The starting design is a 64-residue minibinder whose target is a Crp/Fnr family transcriptional regulator.

Target: MSQHSILHTLAPQLRQQFAEQTQVMTFPSGQVLFNPGERCQGLPLVLSGVVKVQMTGFGYRAEANVEDEAEVIMVPRPLFDRLMDQSDGFRQGIMESYGCRLDDLMLLVEEVAFRRMDERLNEWLQARAERSPLLITHQDLAIELGTAREVVSRLLKELERKNQVRLARGRIDIL

Starting design: MSDLKITIIYRAKKGSDDSEVEITLEEDPDEPASLEEVVSLALYTAKVMSGMFLSKSNVRFIVN

Here is the predicted structure of the unmutated complex.
Amino acid sequence: MSQHSILHTLAPQLRQQFAEQTQVMTFPSGQVLFNPGERCQGLPLVLSGVVKVQMTGFGYRAEANVEDEAEVIMVPRPLFDRLMDQSDGFRQGIMESYGCRLDDLMLLVEEVAFRRMDERLNEWLQARAERSPLLITHQDLAIELGTAREVVSRLLKELERKNQVRLARGRIDIL
Amino acid sequence: MSDLKITIIYRAKKGSDDSEVEITLEEDPDEPASLEEVVSLALYTAKVMSGMFLSKSNVRFIVN
Repeated sequence: MSQHSILHTLAPQLRQQFAEQTQVMTFPSGQVLFNPGERCQGLPLVLSGVVKVQMTGFGYRAEANVEDEAEVIMVPRPLFDRLMDQSDGFRQGIMESYGCRLDDLMLLVEEVAFRRMDERLNEWLQARAERSPLLITHQDLAIELGTAREVVSRLLKELERKNQVRLARGRIDIL
Repeated sequence: MSDLKITIIYRAKKGSDDSEVEITLEEDPDEPASLEEVVSLALYTAKVMSGMFLSKSNVRFIVN
């Protein structure tokens, strides 16, 4: 068994049940592990290889495909539930994994939030292009947009780099 | 809205805790999803992934 982290949390009796009720399976490239809309029949524990998972917003449908030959343990749902109930170590490992995944995805959310603010700044400027030069500080603009001054300053510097504005103290020239 | 998609590519090495995760967000640029929709899909994604990737991962983000 090449998996070494969460399985080591199991007491010997539970580890025996795990070994009796699971096996390492090899899936070739192109194999579908589960289809969109399909209820997950178990937990795929990926030991090696490459797996692609896609989630769509409507219906929260998920699909998993093998991209490079993968060794996977498919943990049946009843066994997973039993391990969550009977092993503090297993439960803690799963919760830590969930926390790590949330941290990873919060960085994605931050990037989207930045992009939404960039869109709002561009719209704000375009609506006022005929009144250039705009006599406004980055702080006042941040208040207008409902964001931090540092975010506005970063966004404006990117626009200046693209020759879309020229910046000076308290002044924005729209080019 | 219906075009919002998160794609995760997980690369695992046999006998190692080290793995690589690439997370891509795709949306219709003419109809971008609200931040609430992105957060909701991200939370669902974290739930789906919670048991699959039990070790620390090197993560890279792509937003399209």

The binder's first strand pairs with a target strand through backbone hydrogen bonds to Val51, Val53 and Met55. The binder's helix lies against target Met55 and Tyr60 and, with the other two strands, covers the helical stretch from target Ser97 to Arg116.

All structures here are predicted, and each effect comes from a computed assessment of the interface, not from measurement. Every variant is made from, and compared with, the best design so far, called the incumbent.

## Variant 1

Q: Binder Leu41 rests on target Met55, Thr56, Gly57 and Tyr60, and binder Met52 on target Pro44 and Val53. What does L41A/M52P do?

A: The modelled interface deteriorates, and the starting design stays. Ala41 only grazes target Tyr60, while Pro52 keeps target Pro44 but loses Val53. Reduced nonpolar contact is a likely cause, though either substitution could be responsible.

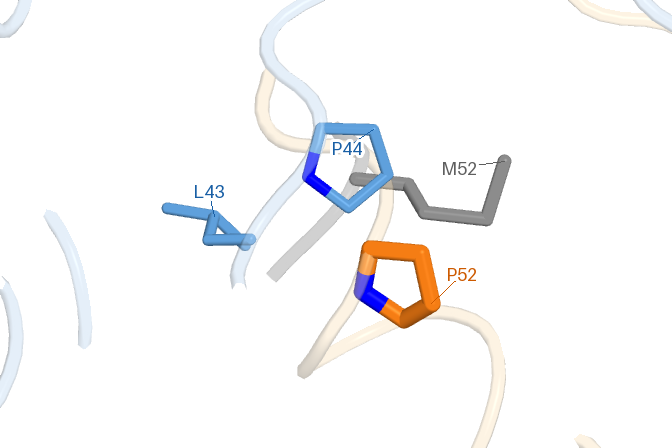
M52P near target Leu43 and Pro44, with the old binder overlaid on the new pose, the old side chain gray, the new orange and target residues blue. In every panel, a dashed line is a polar contact in that particular model; the discussion ignores those that don't recur across predictions.

## Variant 2

Q: Phe61, in the binder's third strand, lies against target Asp104, Leu107 and Leu108. How does F61R fare?

A: Computed binding goes up, and F61R joins the incumbent. Arg61 has no steady target contact in this model, although binder Ile23 now reaches target Asp104 and binder Leu25 reaches target Val112. A positive charge may suit the acidic Asp104 nearby, but these contacts do not establish that.

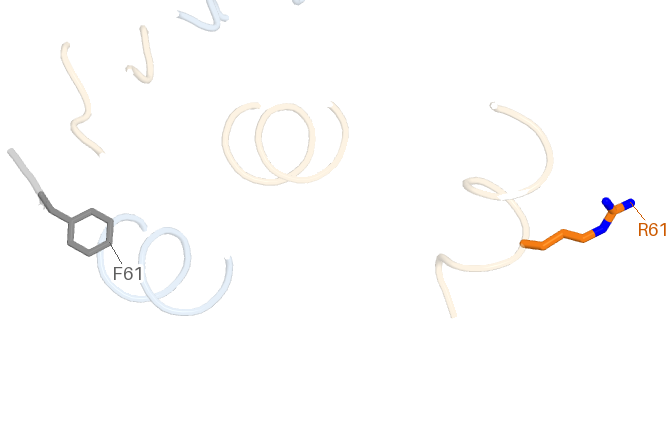
F61R, with the old binder overlaid on the new pose and no target residue close enough to draw.

## Variant 3

Q: Binder Tyr44 touches target Met55, Tyr60, Arg61 and Ala62 and hydrogen-bonds to the Tyr60 backbone. What follows from Y44F?

A: Computed binding is about level, so the incumbent stands. Phe44 keeps the same neighbours without the hydrogen bond, suggesting that the hydroxyl is dispensable.

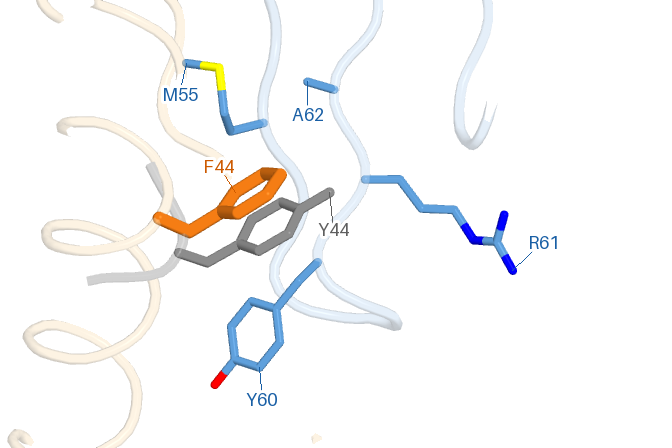
Y44F with target Met55, Tyr60, Arg61 and Ala62.

## Variant 4

Q: Glu27, in the binder's second strand, forms a salt bridge with target Arg116. What happens with E27Y?

A: The modelled interface deteriorates, and the substitution is dropped. Tyr27 hydrogen-bonds to target Arg115 instead, and binder Leu25 loses target Val112. Giving up the polar link to Arg116 may be the cost.

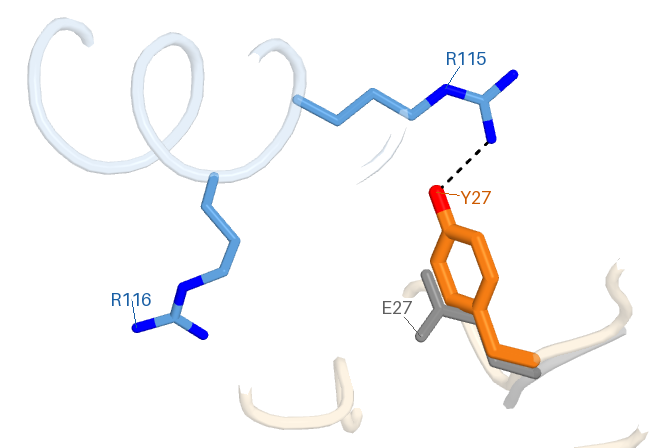
E27Y with target Arg115 and Arg116.

## Variant 5

Q: In the binder's loops, Asp17 brushes the target's N-terminal segment and Leu54 now has no steady partner. What comes of D17K/L54E?

A: Little changes in computed binding, and neither is kept. Lys17 meets target His8, while Glu54 finds no lasting contact. Both positions seem peripheral enough to tolerate a new charge.

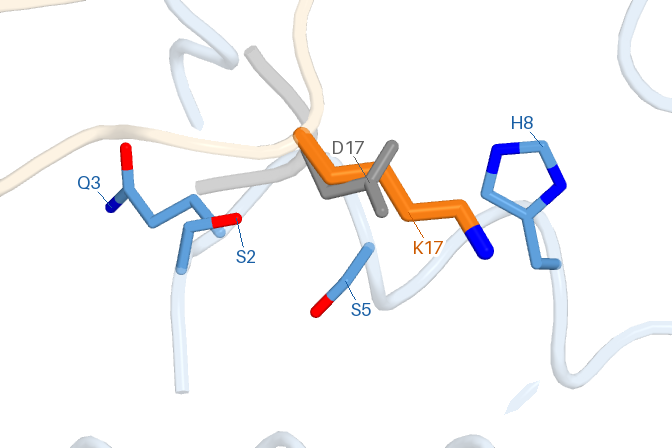
D17K with target Ser2, Gln3, Ser5 and His8.

## Variant 6

Q: Binder Met52 sits in a loop against target Pro44. What is the effect of M52L?

A: The modelled interface holds steady, and Met52 stays. Leucine makes the same contact, as might be expected from a nonpolar side chain of similar size.

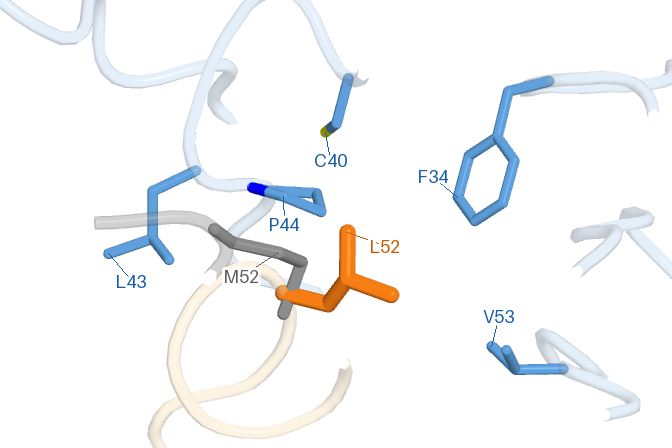
M52L near target Phe34, Cys40, Leu43, Pro44 and Val53, with the old binder overlaid on the new pose.

## Variant 7

Q: Binder Ala12 touches target Val46 and Ser48 and shares a backbone hydrogen bond with Gly49. How does A12K compare?

A: It leaves computed binding essentially unchanged and is not adopted. Lys12 lies against target Leu47 and Ser48 and retains the backbone bond, which probably matters more here than the side chain.

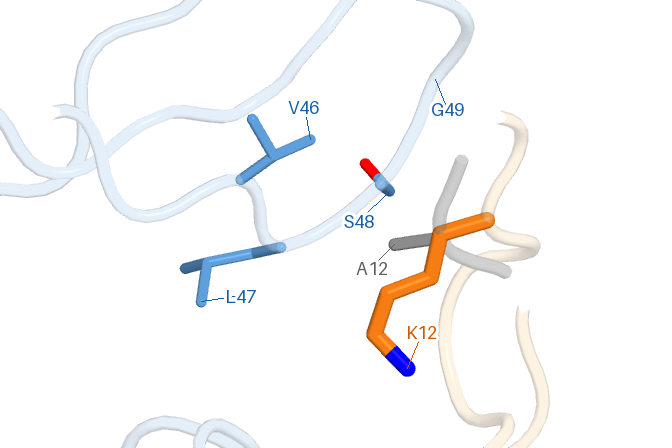
A12K with target Val46, Leu47, Ser48 and Gly49.

## Variant 8

Q: Binder Asp17 skims the target's N-terminus, and binder Phe53 rests on target Leu43 and Phe80. What does D17L/F53Y bring?

A: No clear shift in the modelled interface, so the incumbent remains. Leu17 touches target Gln3 and makes a backbone hydrogen bond with Ser5, to no evident benefit. Tyr53 keeps both partners, presumably because the aromatic ring is preserved.

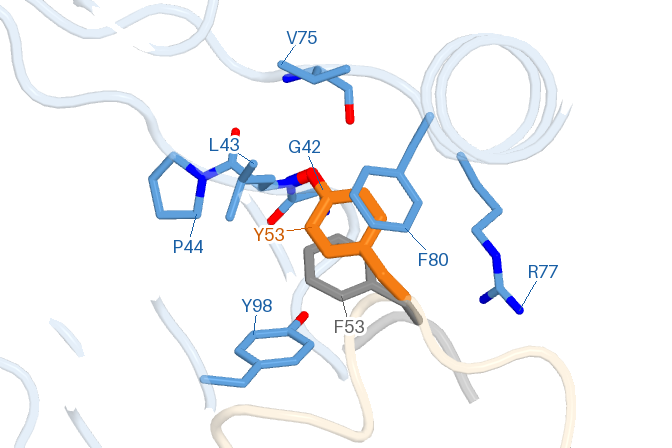
F53Y with target Gly42, Leu43, Pro44, Val75, Arg77, Phe80 and Tyr98.

## Variant 9

Q: Leu35, early in the binder's helix, contacts target Ala113. What about L35I?

A: Computed binding barely moves, and Leu35 is retained. Ile35 touches target Val112 as well as Ala113, so this nonpolar patch appears to accept either shape.

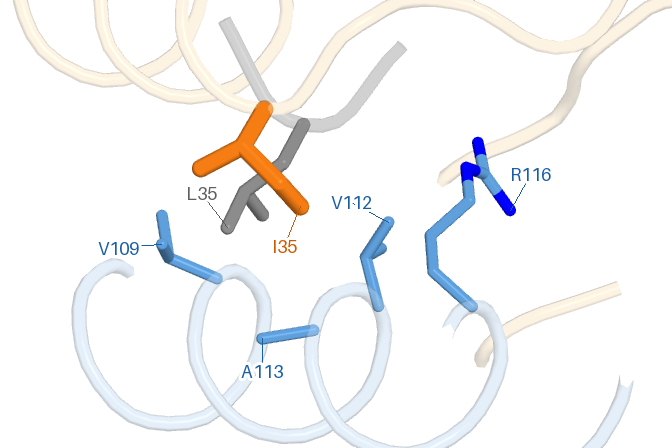
L35I with target Val109, Val112, Ala113 and Arg116.

## Variant 10

Q: Met49, in the binder's helix, lies on target Arg101, while binder Leu54 lacks a stable contact. What results from M49L/L54P?

A: The modelled interface improves, and both substitutions enter the incumbent. Leu49 reaches target Val53 as well as Arg101, and Pro54 settles against target His4. Leucine may fit better between the target's strand and helix, and proline may stiffen the loop, but their contributions cannot be separated.

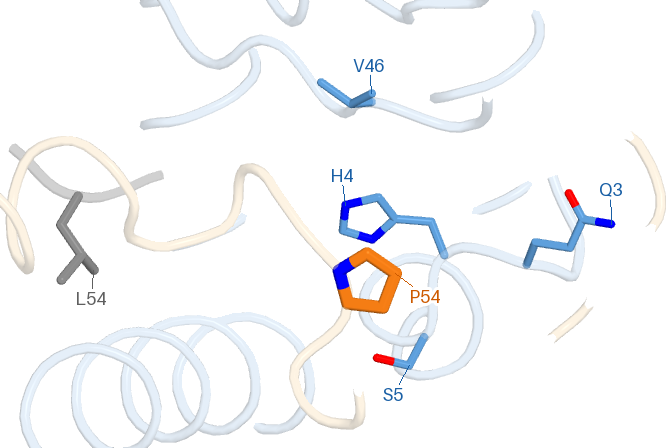
L54P near target Gln3, His4, Ser5 and Val46, with the old binder overlaid on the new pose.

## Variant 11

Q: Binder Leu41 covers target Met55 to Gly57 and Tyr60. Binder Val63 touches target Leu108, Glu111 and Arg115, with a backbone hydrogen bond to the last. How does L41I/V63N fare?

A: Computed binding goes down, and the pair is discarded. Ile41 loses target Met55 and Thr56, and Asn63 only brushes target Glu111. Binder Ile6 and Ile8 also lose target Met55. Thinner packing at either site could explain the decline.

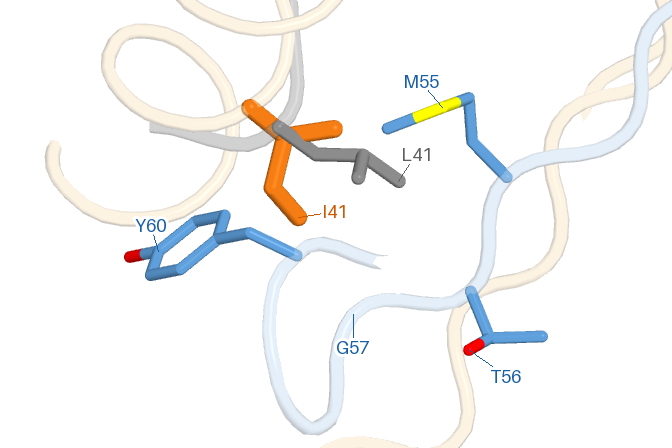
L41I with target Met55, Thr56, Gly57 and Tyr60.

## Variant 12

Q: Tyr10, in the binder's first strand, lies on target Val46 and pairs with the Val51 backbone. What does Y10Q do?

A: The modelled interface deteriorates sharply, so Tyr10 stays. Gln10 keeps the backbone hydrogen bond but loses target Val46. Strand pairing alone seems insufficient here, with the ring probably providing nonpolar cover that glutamine cannot.

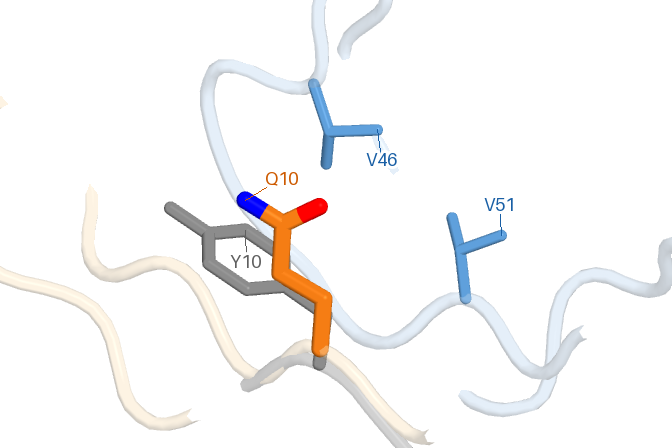
Y10Q with target Val46 and Val51.

## Variant 13

Q: Binder Phe53 now rests on target Val46. What follows from F53L?

A: Computed binding goes down, and the incumbent is unchanged. Leu53 touches target Leu43, Leu45, Val75 and Phe80 and forms a backbone hydrogen bond with Pro44. These additions do not explain the drop, but contacts with target Tyr98, Asp104 and Leu105 are lost elsewhere, so the loop may be resettling at the expense of other packing.

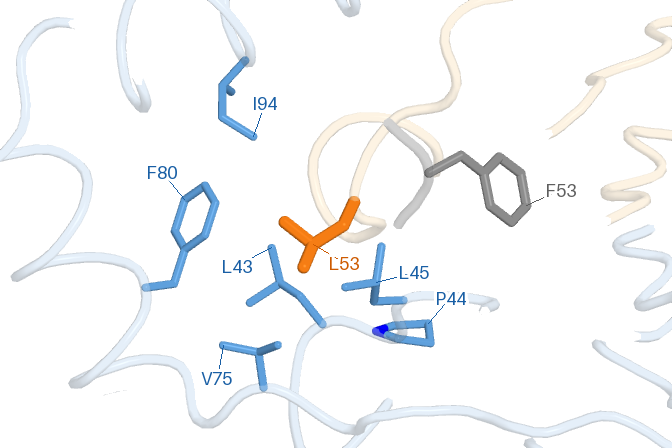
F53L near target Leu43, Pro44, Leu45, Val75, Phe80 and Ile94, with the old binder overlaid on the new pose.

## Variant 14

Q: Val39, in the binder's helix, meets target Val109. What happens with V39I?

A: The modelled interface is much the same, and Val39 remains. Ile39 has the same partner, so its extra carbon apparently adds little.

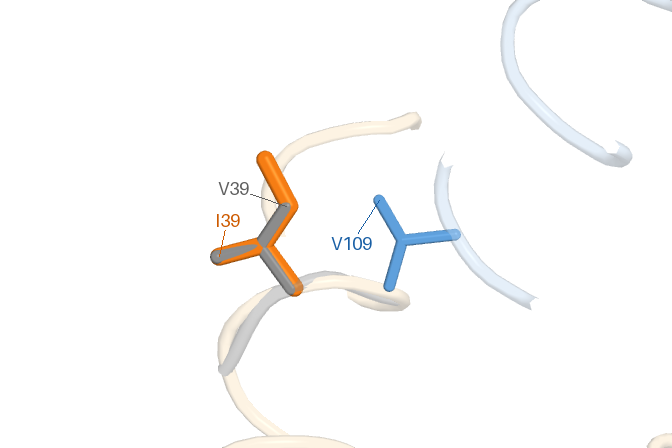
V39I with target Val109.

## Variant 15

Q: Binder Ile6 pairs with the backbone of target Met55 and touches Met55 and Leu105, while binder Glu27 forms its salt bridge with target Arg116. What comes of I6L/E27Q?

A: With computed binding about even, neither is carried forward. Leu6 keeps those contacts and adds target Leu108, and Gln27 hydrogen-bonds to target Arg116. A neutral link to that arginine may suffice, unless Leu6 masks a loss.

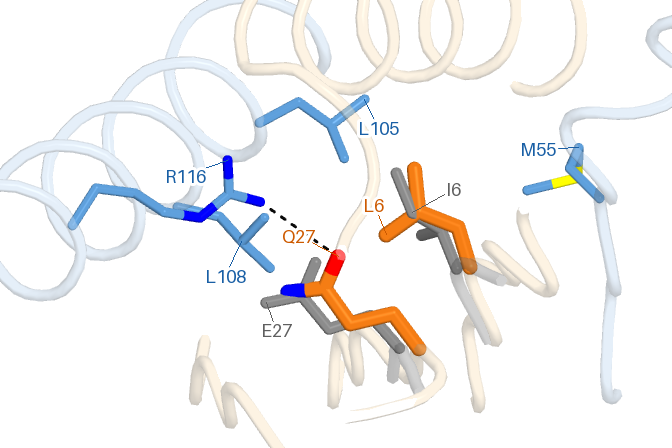
I6L/E27Q with target Met55, Leu105, Leu108 and Arg116.

## Variant 16

Q: Binder Gly15 grazes target Gln3, and binder Leu43 lightly touches target Tyr98, Leu102 and Met106. How does G15Y/L43M compare?

A: The modelled interface neither improves nor deteriorates, and the incumbent stands. Tyr15 finds no steady partner and Met43 makes the same faint contacts, so neither seems to engage the target much.

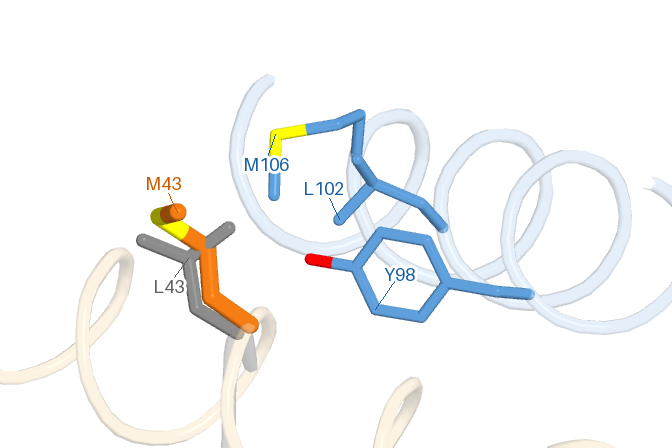
L43M with target Tyr98, Leu102 and Met106.

## Variant 17

Q: Ile23, in the binder's second strand, lies on target Asp104 and Leu108, and binder Pro54 on target His4. What is the effect of I23K/P54G?

A: Computed binding goes down, and both are set aside. Lys23 keeps the same neighbours, Gly54 only brushes target Arg77, and the pose shifts, with binder Ile8 losing target Met55 and binder Tyr10 losing target Val46. A charge beside target Leu108 or a looser loop could be responsible.

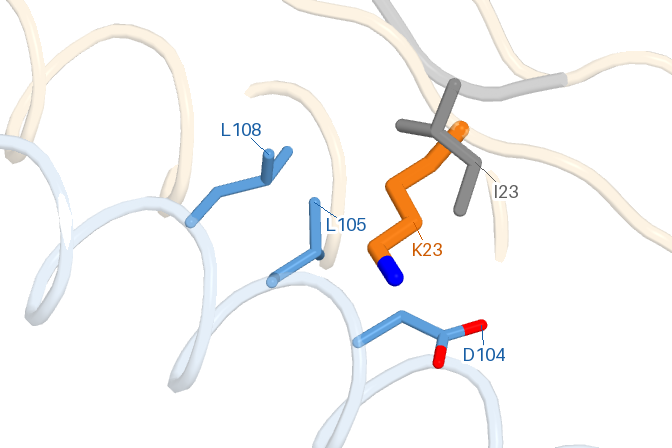
I23K with target Asp104, Leu105 and Leu108.

## Variant 18

Q: The backbone of binder Ala33 hydrogen-bonds to target Arg116, and binder Ala46 sits against target Tyr98, Arg101 and Leu102. What does A33L/A46L do?

A: Computed binding goes down steeply, and both alanines stay. Leu33 keeps the backbone bond, while Leu46 trades target Tyr98 for Leu105. Binder Ile6, Ile23 and Leu25 all lose contacts with the target helix. Bulk at position 46 may wedge the partners apart, though Leu33 could also contribute.

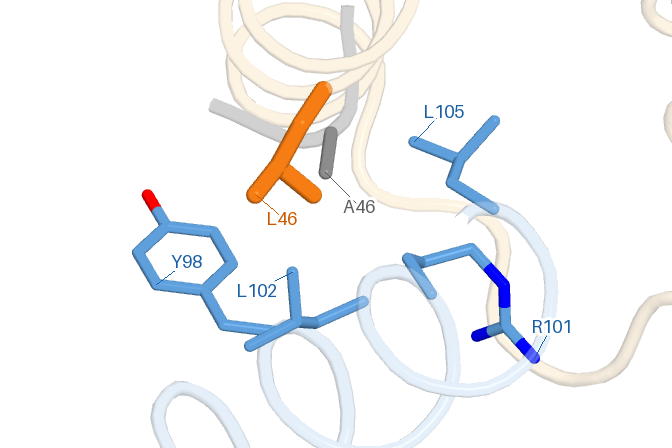
A46L with target Tyr98, Arg101, Leu102 and Leu105.

## Variant 19

Q: Binder Leu41 covers target Met55 to Gly57 and Tyr60. Binder Met52 touches target Pro44, and its backbone hydrogen-bonds to His4 and Val46. What results from L41H/M52N?

A: The modelled interface deteriorates, leaving the incumbent in place. His41 retains only target Tyr60, and binder Ile6 and Ile8 lose target Met55. Asn52 hydrogen-bonds to target His4, Pro44, Val46 and Ser97, but this apparently fails to offset the lost nonpolar packing. Neither substitution is isolated.

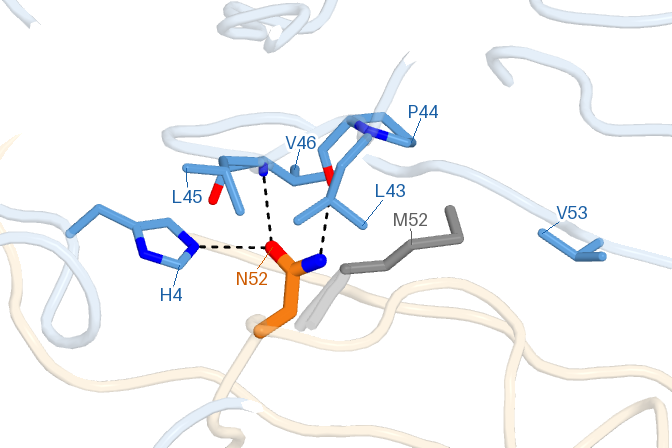
M52N near target His4, Leu43, Pro44, Leu45, Val46 and Val53, with the old binder overlaid on the new pose.

## What the predictions favor

The best design is variant 10, carrying M49L/L54P/F61R. Its computed binding is far above that of the start, and its interface is confidently predicted.

Final design: MSDLKITIIYRAKKGSDDSEVEITLEEDPDEPASLEEVVSLALYTAKVLSGMFPSKSNVRRIVN

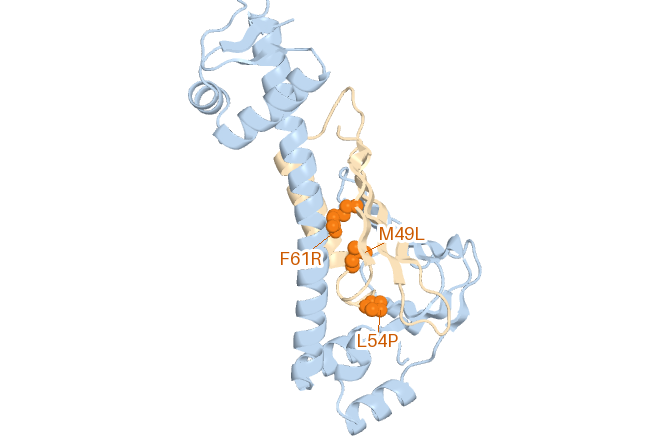
The final complex, with the target pale blue, the binder pale orange and side chains that differ from the start as orange spheres.

The predictions favor a binder strand paired along target Gly49 to Gly57, with nonpolar cover beside it: Tyr10 on target Val46, and Ile6, Ile8, Leu41 and an aromatic residue at 44 around target Met55. Every replacement of Leu41 loses that methionine and lowers computed binding, although each comes with a second substitution.

Along the target helix, the models favor a small Ala46, aliphatic residues at binder positions 23, 35, 39 and 63, and a partner for target Arg116 at position 27. Arginine is preferred to phenylalanine at binder position 61, and in the final model it forms a salt bridge with target Asp104. Leu49 and Pro54 are favored as a pair, with methionine or leucine at 52 and an aromatic ring at 53 between them.

The predictions argue against glutamine at binder position 10, tyrosine at 27 and leucine at 53. Paired substitutions also caution against bulk at 33 or 46, polar residues at 23, 52 or 63, and glycine at 54. Changes at binder positions 12, 15, 17 and 43 bring no predicted gain.